Variants of a minibinder against a small secreted fungal protein

The starting design was a 70-residue minibinder that rested its strands and second helix against a small secreted protein from the leotiomyceta fungi. All structures and binding outcomes described here were computed, and none was measured.

Target sequence: MQFSIATLLAIAAAAPFTSAAGLLTRPKANEYKDTNCKDWNYGHNSFLLYDVTMDDTTNSVYLTNGYSVDGKSKGWYGYSEKSKDGGLCKGVNLGRMPEGCVNINEVAKLVGRVKCVQSINV

Starting binder: EEIVDKTMEELLALGFDIVQLVKDADGIWLVVLQRPPNPRRGSPQTFALPADEEGRVRIPKRELDAIVAQ

Structure prediction before any mutation:
Amino acid sequence: MQFSIATLLAIAAAAPFTSAAGLLTRPKANEYKDTNCKDWNYGHNSFLLYDVTMDDTTNSVYLTNGYSVDGKSKGWYGYSEKSKDGGLCKGVNLGRMPEGCVNINEVAKLVGRVKCVQSINV
Amino acid sequence: EEIVDKTMEELLALGFDIVQLVKDADGIWLVVLQRPPNPRRGSPQTFALPADEEGRVRIPKRELDAIVAQ
Repeated sequence: MQFSIATLLAIAAAAPFTSAAGLLTRPKANEYKDTNCKDWNYGHNSFLLYDVTMDDTTNSVYLTNGYSVDGKSKGWYGYSEKSKDGGLCKGVNLGRMPEGCVNINEVAKLVGRVKCVQSINV
Repeated sequence: EEIVDKTMEELLALGFDIVQLVKDADGIWLVVLQRPPNPRRGSPQTFALPADEEGRVRIPKRELDAIVAQ
């Protein structure tokens, strides 16, 4: 086999990017049990994120805006309700969420808890 | 919602290749998985799943089942 690492890189360079490591960051939402993103609860599959319902035991979420697979900028919006079984955001649109750690029990504009976050093109 | 907790060994048993384990800006690790290509599917599919420093993935069962079913 004459081909080396350089040959593999040439094949990868001729196709669309095949490695996630060197490409655009995907949207992310990591849920935490405490209010300061210290006690990790669980996370989400970055390639399926549209609506992310907050578990009842979650008190903070670390949000990363990221990009769609086709390179469009994404952003997170908070919602006041969630569906029971569907994993969908419901209720009132509480507005644009910041990147980073958010205490979901303290919403800047509205009283109440953020129960769901939705990733959309911005 | 039901959460699954999978080691890297368990992910390999589901048919994934593990490409890398990287730490994200939020301090959570990502296990980058890939499905090998085959003649029917074409190019490999890549997934990035949140995990701890040992590569133990924690995500909703619904989300894992969705990528396993592909």

The binder's fifth strand ran along the target's W40 to N45 loop, with binder R58, I59 and P60 against it and E63 reaching in from the second helix. Nearby, binder D24, D26 and I28 met target strands bearing K28, N30, Y32 and Y62. Each mutant was made from, and compared with, the best design up to that point, called the parent sequence. Substitutions always refer to the binder.

The first mutant, E63L, replaced a glutamate that hydrogen-bonded to target H44 and the backbone of N45. Computationally, it bound far less favorably than the parent sequence. No reliable placement emerged, probably because a leucine side chain can make neither hydrogen bond.

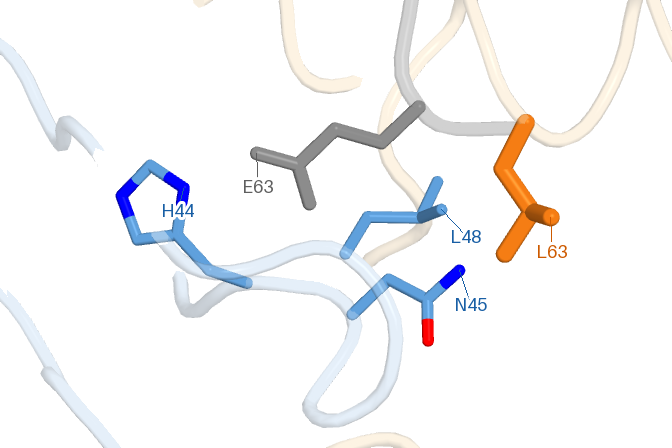
E63L overlaid on the parent pose near target H44, N45 and L48, with the old side chain gray, the new one orange and target residues blue. Throughout, dashed lines are the polar contacts of just the one model drawn; the text follows the consensus of the predictions, so the two can differ.

Further along that helix, I67A shortened a side chain that only grazed target N45 and L48. With it, the binder was predicted to hold the target much less firmly. Its position became uncertain. Such light contacts hardly explain the loss, though isoleucine may have helped seat the helix.

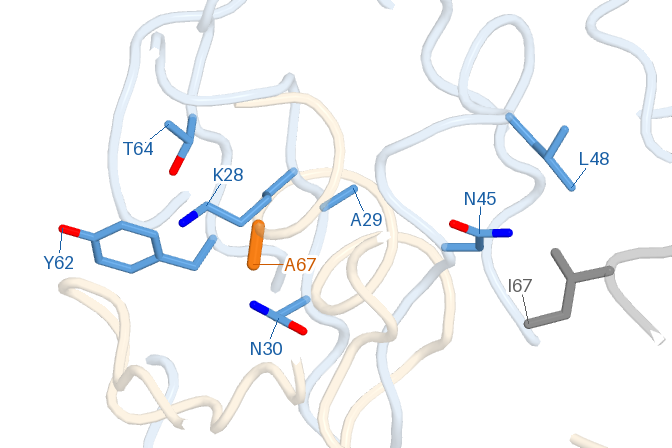
I67A overlaid on the parent pose, with target residues including N45 and L48.

T46V and P50L came together in the fourth strand, where the threonine brushed target F47 and the proline lay against G43 and H44. The pair was expected to weaken binding. In a shifted pose, the leucine met target K28, N30 and G43, and the valine skimmed G22 and F47. Binder M8 and I18 gained contacts with a target helix, but binder I28 left target N30 and Y32, and binder I59 left H44, losses that may have outweighed the gains.

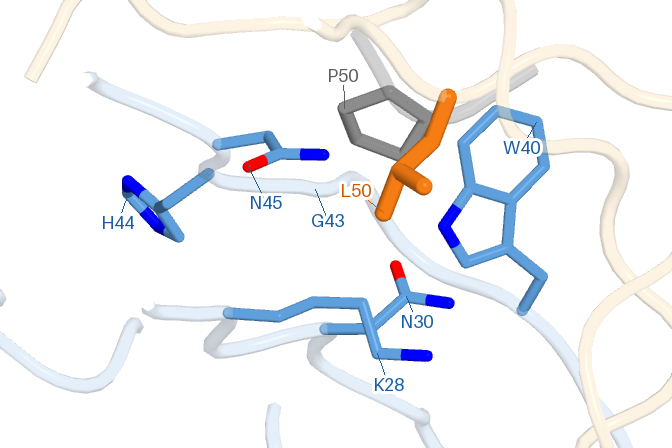
P50L in the new pose with the old binder overlaid, near target K28, N30, G43 and H44.

The next mutant combined A51F, at a strand position just reaching target W40, with I67T, beside target N45 and L48. The predicted outcome was a large loss. The complex could not be modelled with confidence. Crowding by phenylalanine or the removal of isoleucine could each have contributed.

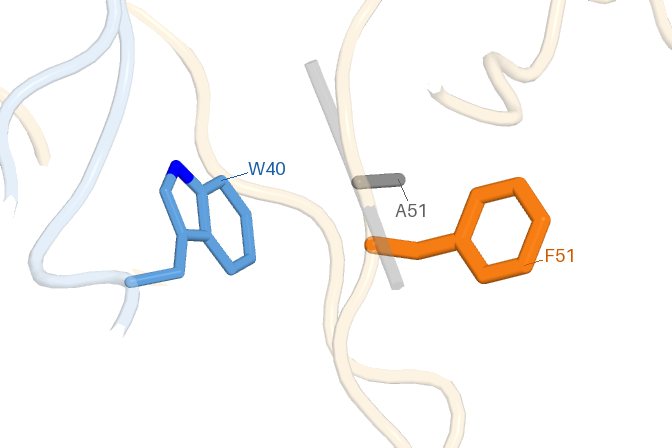
A51F overlaid on the parent pose beside target W40.

P50L was then tried alone, again removing the ring beside target G43 and H44. In the calculations, it compared very unfavorably with the parent sequence. It found no dependable pose, suggesting that compact proline fitted this loop better than leucine. T46V had apparently softened the damage earlier, for reasons the contacts left unclear.

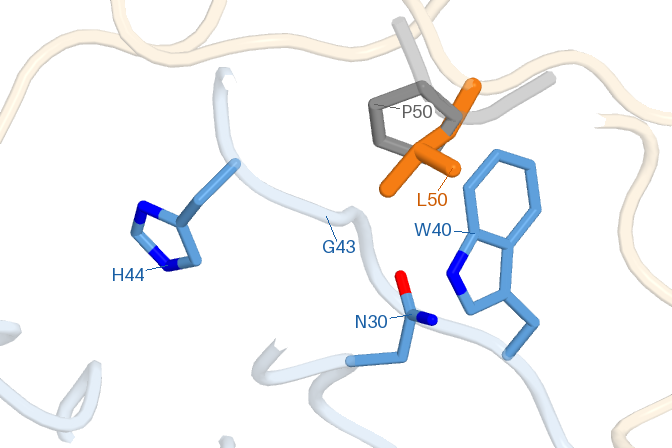
P50L overlaid on the parent pose among target N30, W40, G43 and H44.

D24G and E63D altered both the salt bridge partner of target K28 and the hydrogen-bond partner of target H44 and N45. With both, the modelled binder held on far less firmly. Its placement was unresolved. Glycine cannot form a salt bridge and aspartate has less reach than glutamate, so either could have been responsible.

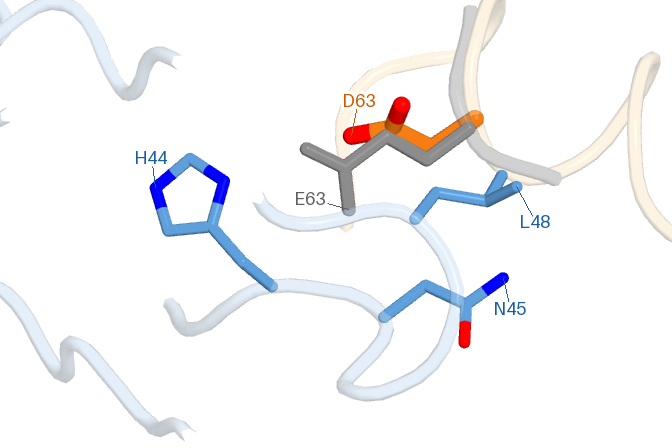
E63D overlaid on the parent pose near target H44, N45 and L48.

Q20L and T46K changed strand residues in glancing contact with target A21 and F47, respectively. They were expected to weaken binding greatly. The leucine found no lasting partner, while the lysine paired its backbone with target Y50 and D51 and leaned on Y50, G87 and L88. The binder had shifted, pulling its I28 from target N30 and Y32 and its L49 from target N45, apparently a poor exchange.

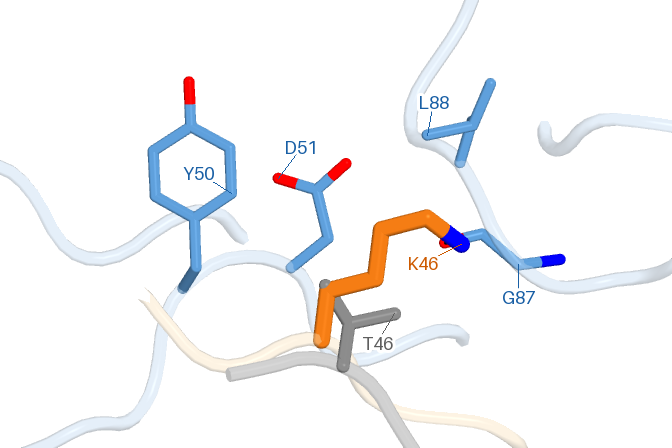
T46K in the new pose with the old binder overlaid, near target Y50, D51, G87 and L88.

I28M, in the third strand, replaced an isoleucine nestled against target N30, Y32 and W40. The computed outcome was an improvement, and this mutant became the parent sequence. Of those partners, methionine kept only W40 as the pose shifted. The contacts did not explain the gain, although a flexible side chain may have let the binder settle differently.

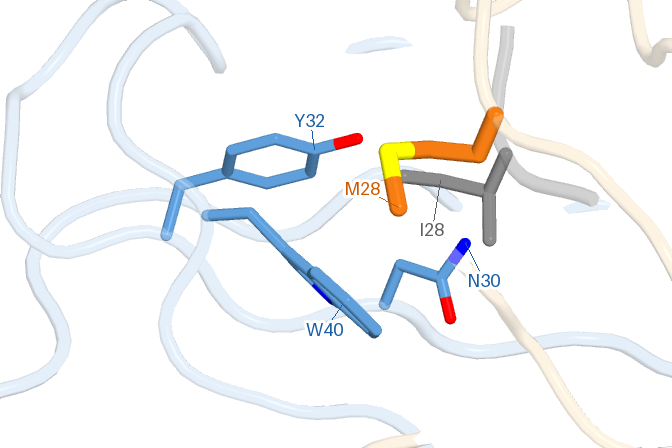
I28M with target N30, Y32 and W40.

E9R reversed the charge of a first-helix residue that had no consistent contact with the target. Computationally, it bound more favorably than the parent sequence, and it was carried forward. Arginine hydrogen-bonded to the backbone of target M1 and lay against F3. The pose shifted, separating binder P50 from target H44 but bringing binder L21 onto target L8 and L9, and binder W29 onto target I5. The long side chain plausibly helped secure the target's hydrophobic N-terminal segment.

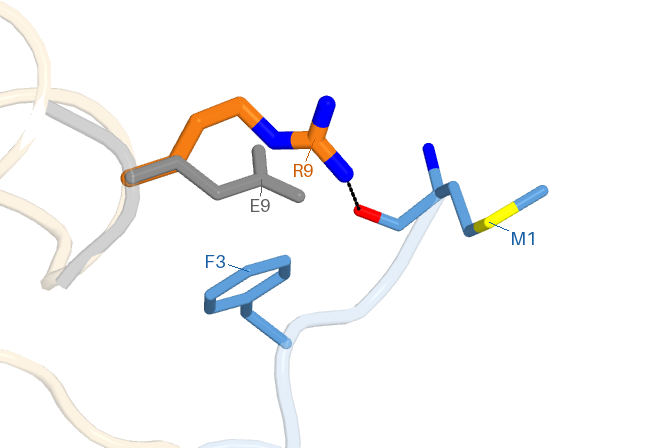
E9R in the new pose with the old binder overlaid, beside target M1 and F3.

R58I removed an arginine that lay across target W40 and Y42, hydrogen-bonded to the N41 backbone and paired its own backbone with G43. With isoleucine, the binder was predicted to hold about as firmly, and the parent sequence stayed. The pose was different, however, and isoleucine had no stable partner, so the tie did not show that it could do arginine's job.

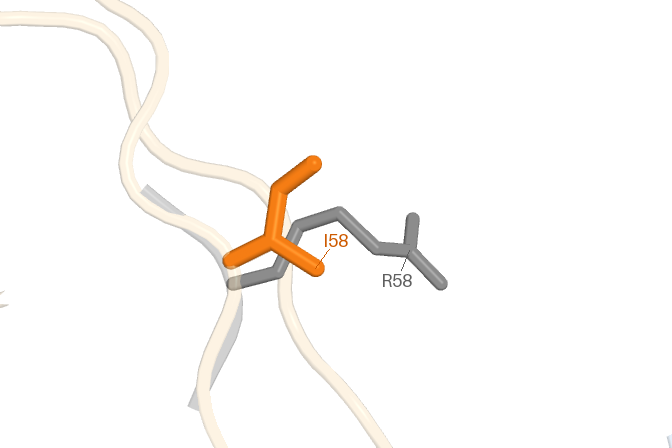
R58I in the new pose with the old binder overlaid and no target residue close enough to draw.

R58Q put glutamine at the same site along target W40 to G43. It was expected to weaken binding sharply. No convincing arrangement appeared. Neither replacement preserved the pose, which suggests that this arrangement relied on arginine's reach and hydrogen bonding.

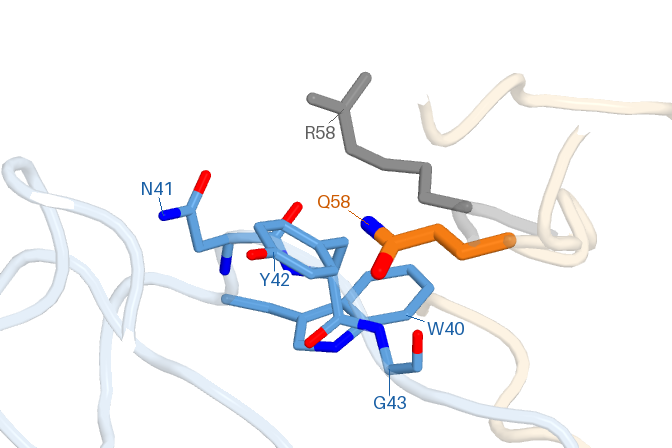
R58Q overlaid on the parent pose along target W40, N41, Y42 and G43.

E53P placed proline in a binder loop at the edge of target I5. The predicted outcome was essentially no change, and it was not kept. Proline retained that faint contact, while binder D26 lost its hydrogen bond to target N30. The position seemed peripheral enough to tolerate a stiffer backbone.

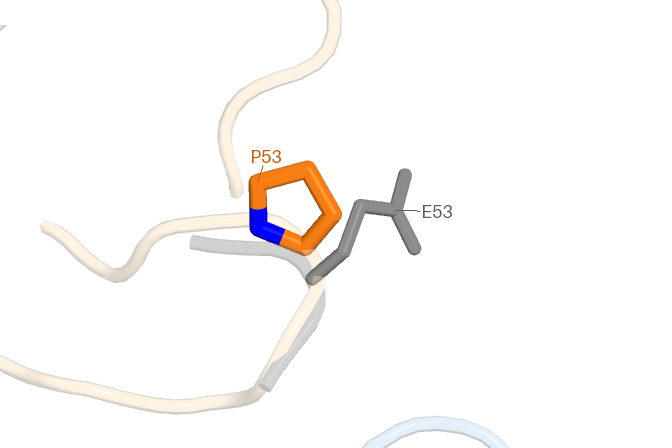
E53P, with no target residue close enough to draw.

M28E introduced a charge where methionine rested on target W40. In the models, it bound much less favorably than the parent sequence. Glutamate made a salt bridge with target K28, hydrogen-bonded to N30 and Y32, and touched Y62. Yet the binder shifted, its M8 and I18 leaving target L8 and its R9 leaving F3. The polar gains probably could not repay the lost hydrophobic contact and the cost of stripping water from a charge.

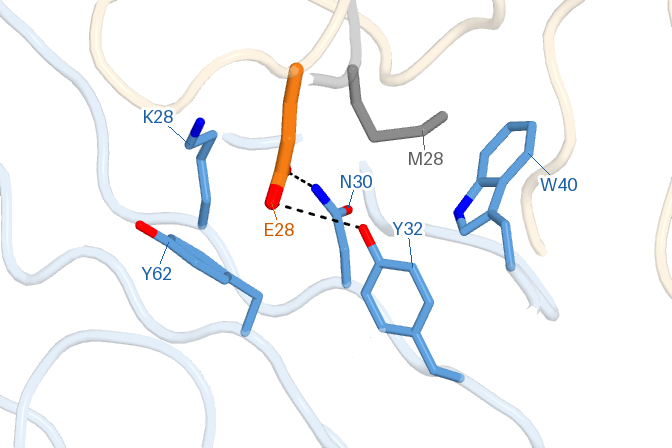
M28E with target K28, N30, Y32, W40 and Y62.

L49S exchanged a fourth-strand leucine lying against target N45 for a small polar residue. With it, the binder's predicted hold was far weaker. There was no trustworthy pose to inspect, but serine was likely too small to fill the space beside the target loop.

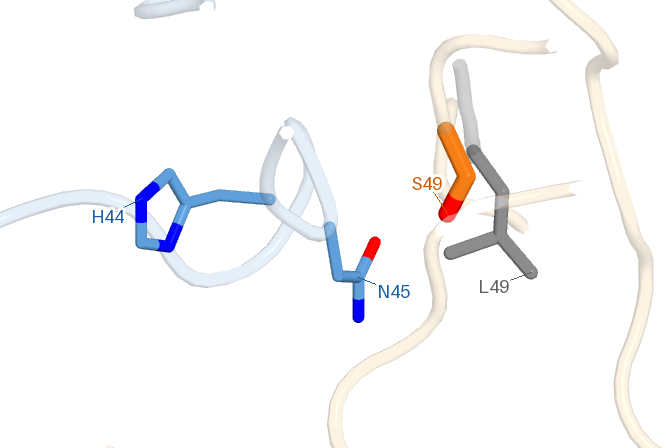
L49S overlaid on the parent pose near target H44 and N45.

M28I restored isoleucine beside target W40 and came with A48V, where alanine touched target F47 and made backbone hydrogen bonds to N45 and S46. The pair was expected to improve binding, and this mutant became the parent sequence. Valine kept alanine's interactions and added packing against target S46, while isoleucine regained N30. Binder T7 also met target Q2, and binder R58 gained a hydrogen bond to N41. Valine's bulk and preference for strands may have helped, but neither substitution was tested alone in this background.

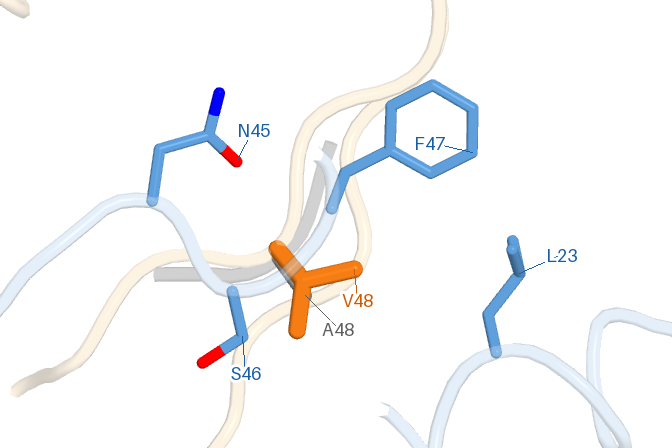
A48V with target L23, N45, S46 and F47.

D26W replaced a loop aspartate that formed a salt bridge with target K28, hydrogen-bonded to N30 and touched Y62, while Q34M changed a residue skimming target F17. The computed outcome was a large loss. The binder could not be placed reliably. Trading a small acid for a bulky ring was a plausible cause, though Q34M could not be excluded.

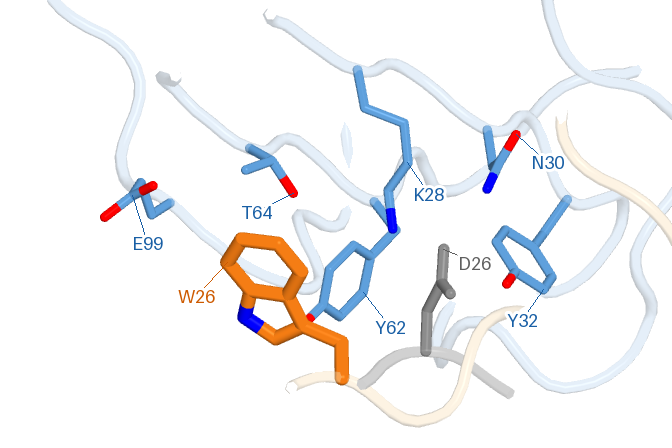
D26W overlaid on the parent pose, with target residues including K28, N30 and Y62.

I59L and E63I changed two neighbors of target H44, the glutamate also hydrogen-bonding to it and to the N45 backbone. Computationally, this mutant fared far worse than the parent sequence. Its pose was uncertain, as in every mutant lacking binder E63. That pointed to the missing hydrogen bonds without clearing I59L.

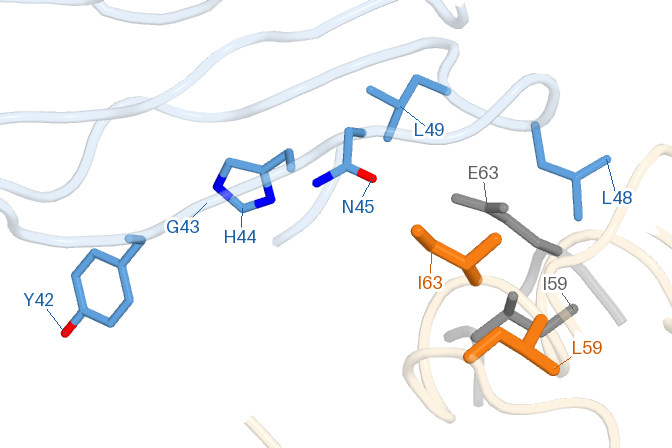
E63I and I59L, with target residues including Y42, H44 and N45.

I28M was next paired with Q34M, altering the isoleucine on target N30 and W40 and the glutamine near F17. With these, the modelled binder held the target much less firmly. It adopted a different pose, with binder M34 on target G87 and binder M28 lacking a regular partner. Both mutants containing Q34M did poorly, but neither isolated it.

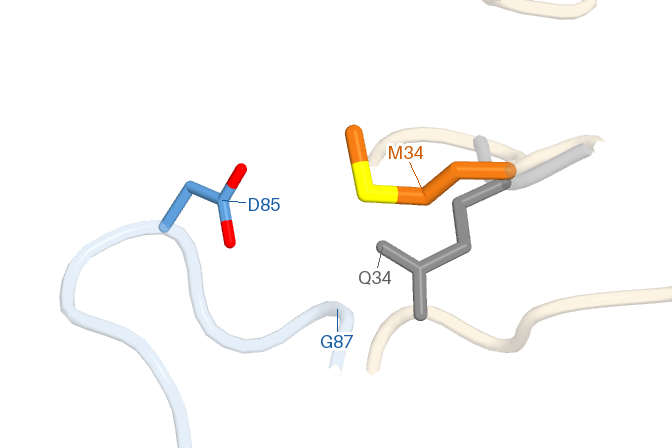
Q34M in the new pose with the old binder overlaid, near target D85 and G87.

I59T put a hydroxyl where isoleucine leaned on target H44. It was expected to leave binding about as it was, and it was not adopted. Threonine hydrogen-bonded to the backbone of target G43. Binder T46 and V48 reached target R26, but the former left target F47 and the latter lost its backbone bonds to N45 and S46. Gains and losses seemed to cancel.

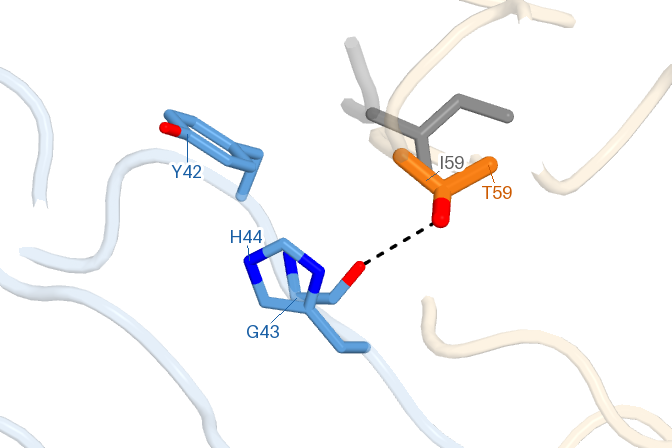
I59T with target Y42, G43 and H44.

The best design overall came from the M28I and A48V mutant. It differed from the start only by E9R and A48V, and was predicted to bind far better, with a confidently modelled interface.

Final binder: EEIVDKTMRELLALGFDIVQLVKDADGIWLVVLQRPPNPRRGSPQTFVLPADEEGRVRIPKRELDAIVAQ

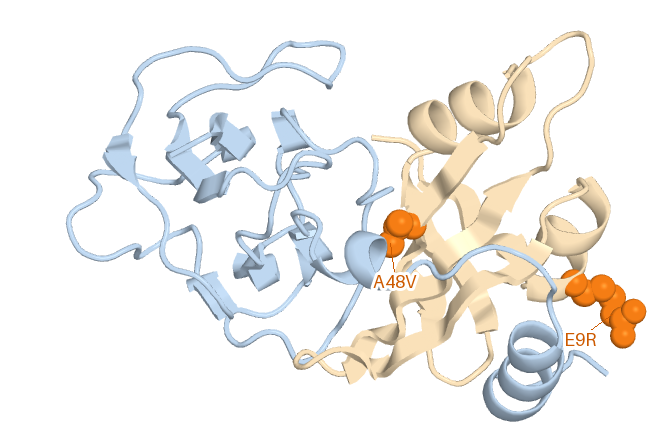
The final complex, with the target pale blue, the binder pale orange and side chains that differ from the start as orange spheres.

The predictions favored a binder that closely followed the target's W40 to F47 loop. That meant glutamate at binder position 63 to hydrogen-bond with target H44 and N45, arginine at 58 across target W40 and Y42, and compact proline at 50. Hydrophobic leucine at 49 and isoleucine at 67 were worth keeping, and valine at 48 combined packing with backbone hydrogen bonds. Position 59 accepted isoleucine or threonine, and 53 tolerated proline.

Beyond that loop, the favored design offered aspartates at 24 and 26 to target K28, and a nonpolar residue at 28 to target W40. Its arginine at 9 reached target F3, while its M8, L21 and W29 covered the target's hydrophobic N-terminal helix. The predictions argued against replacing binder E63, shrinking L49 or I67, putting leucine at 50 or an acid at 28, and gaining new polar contacts at the expense of established packing.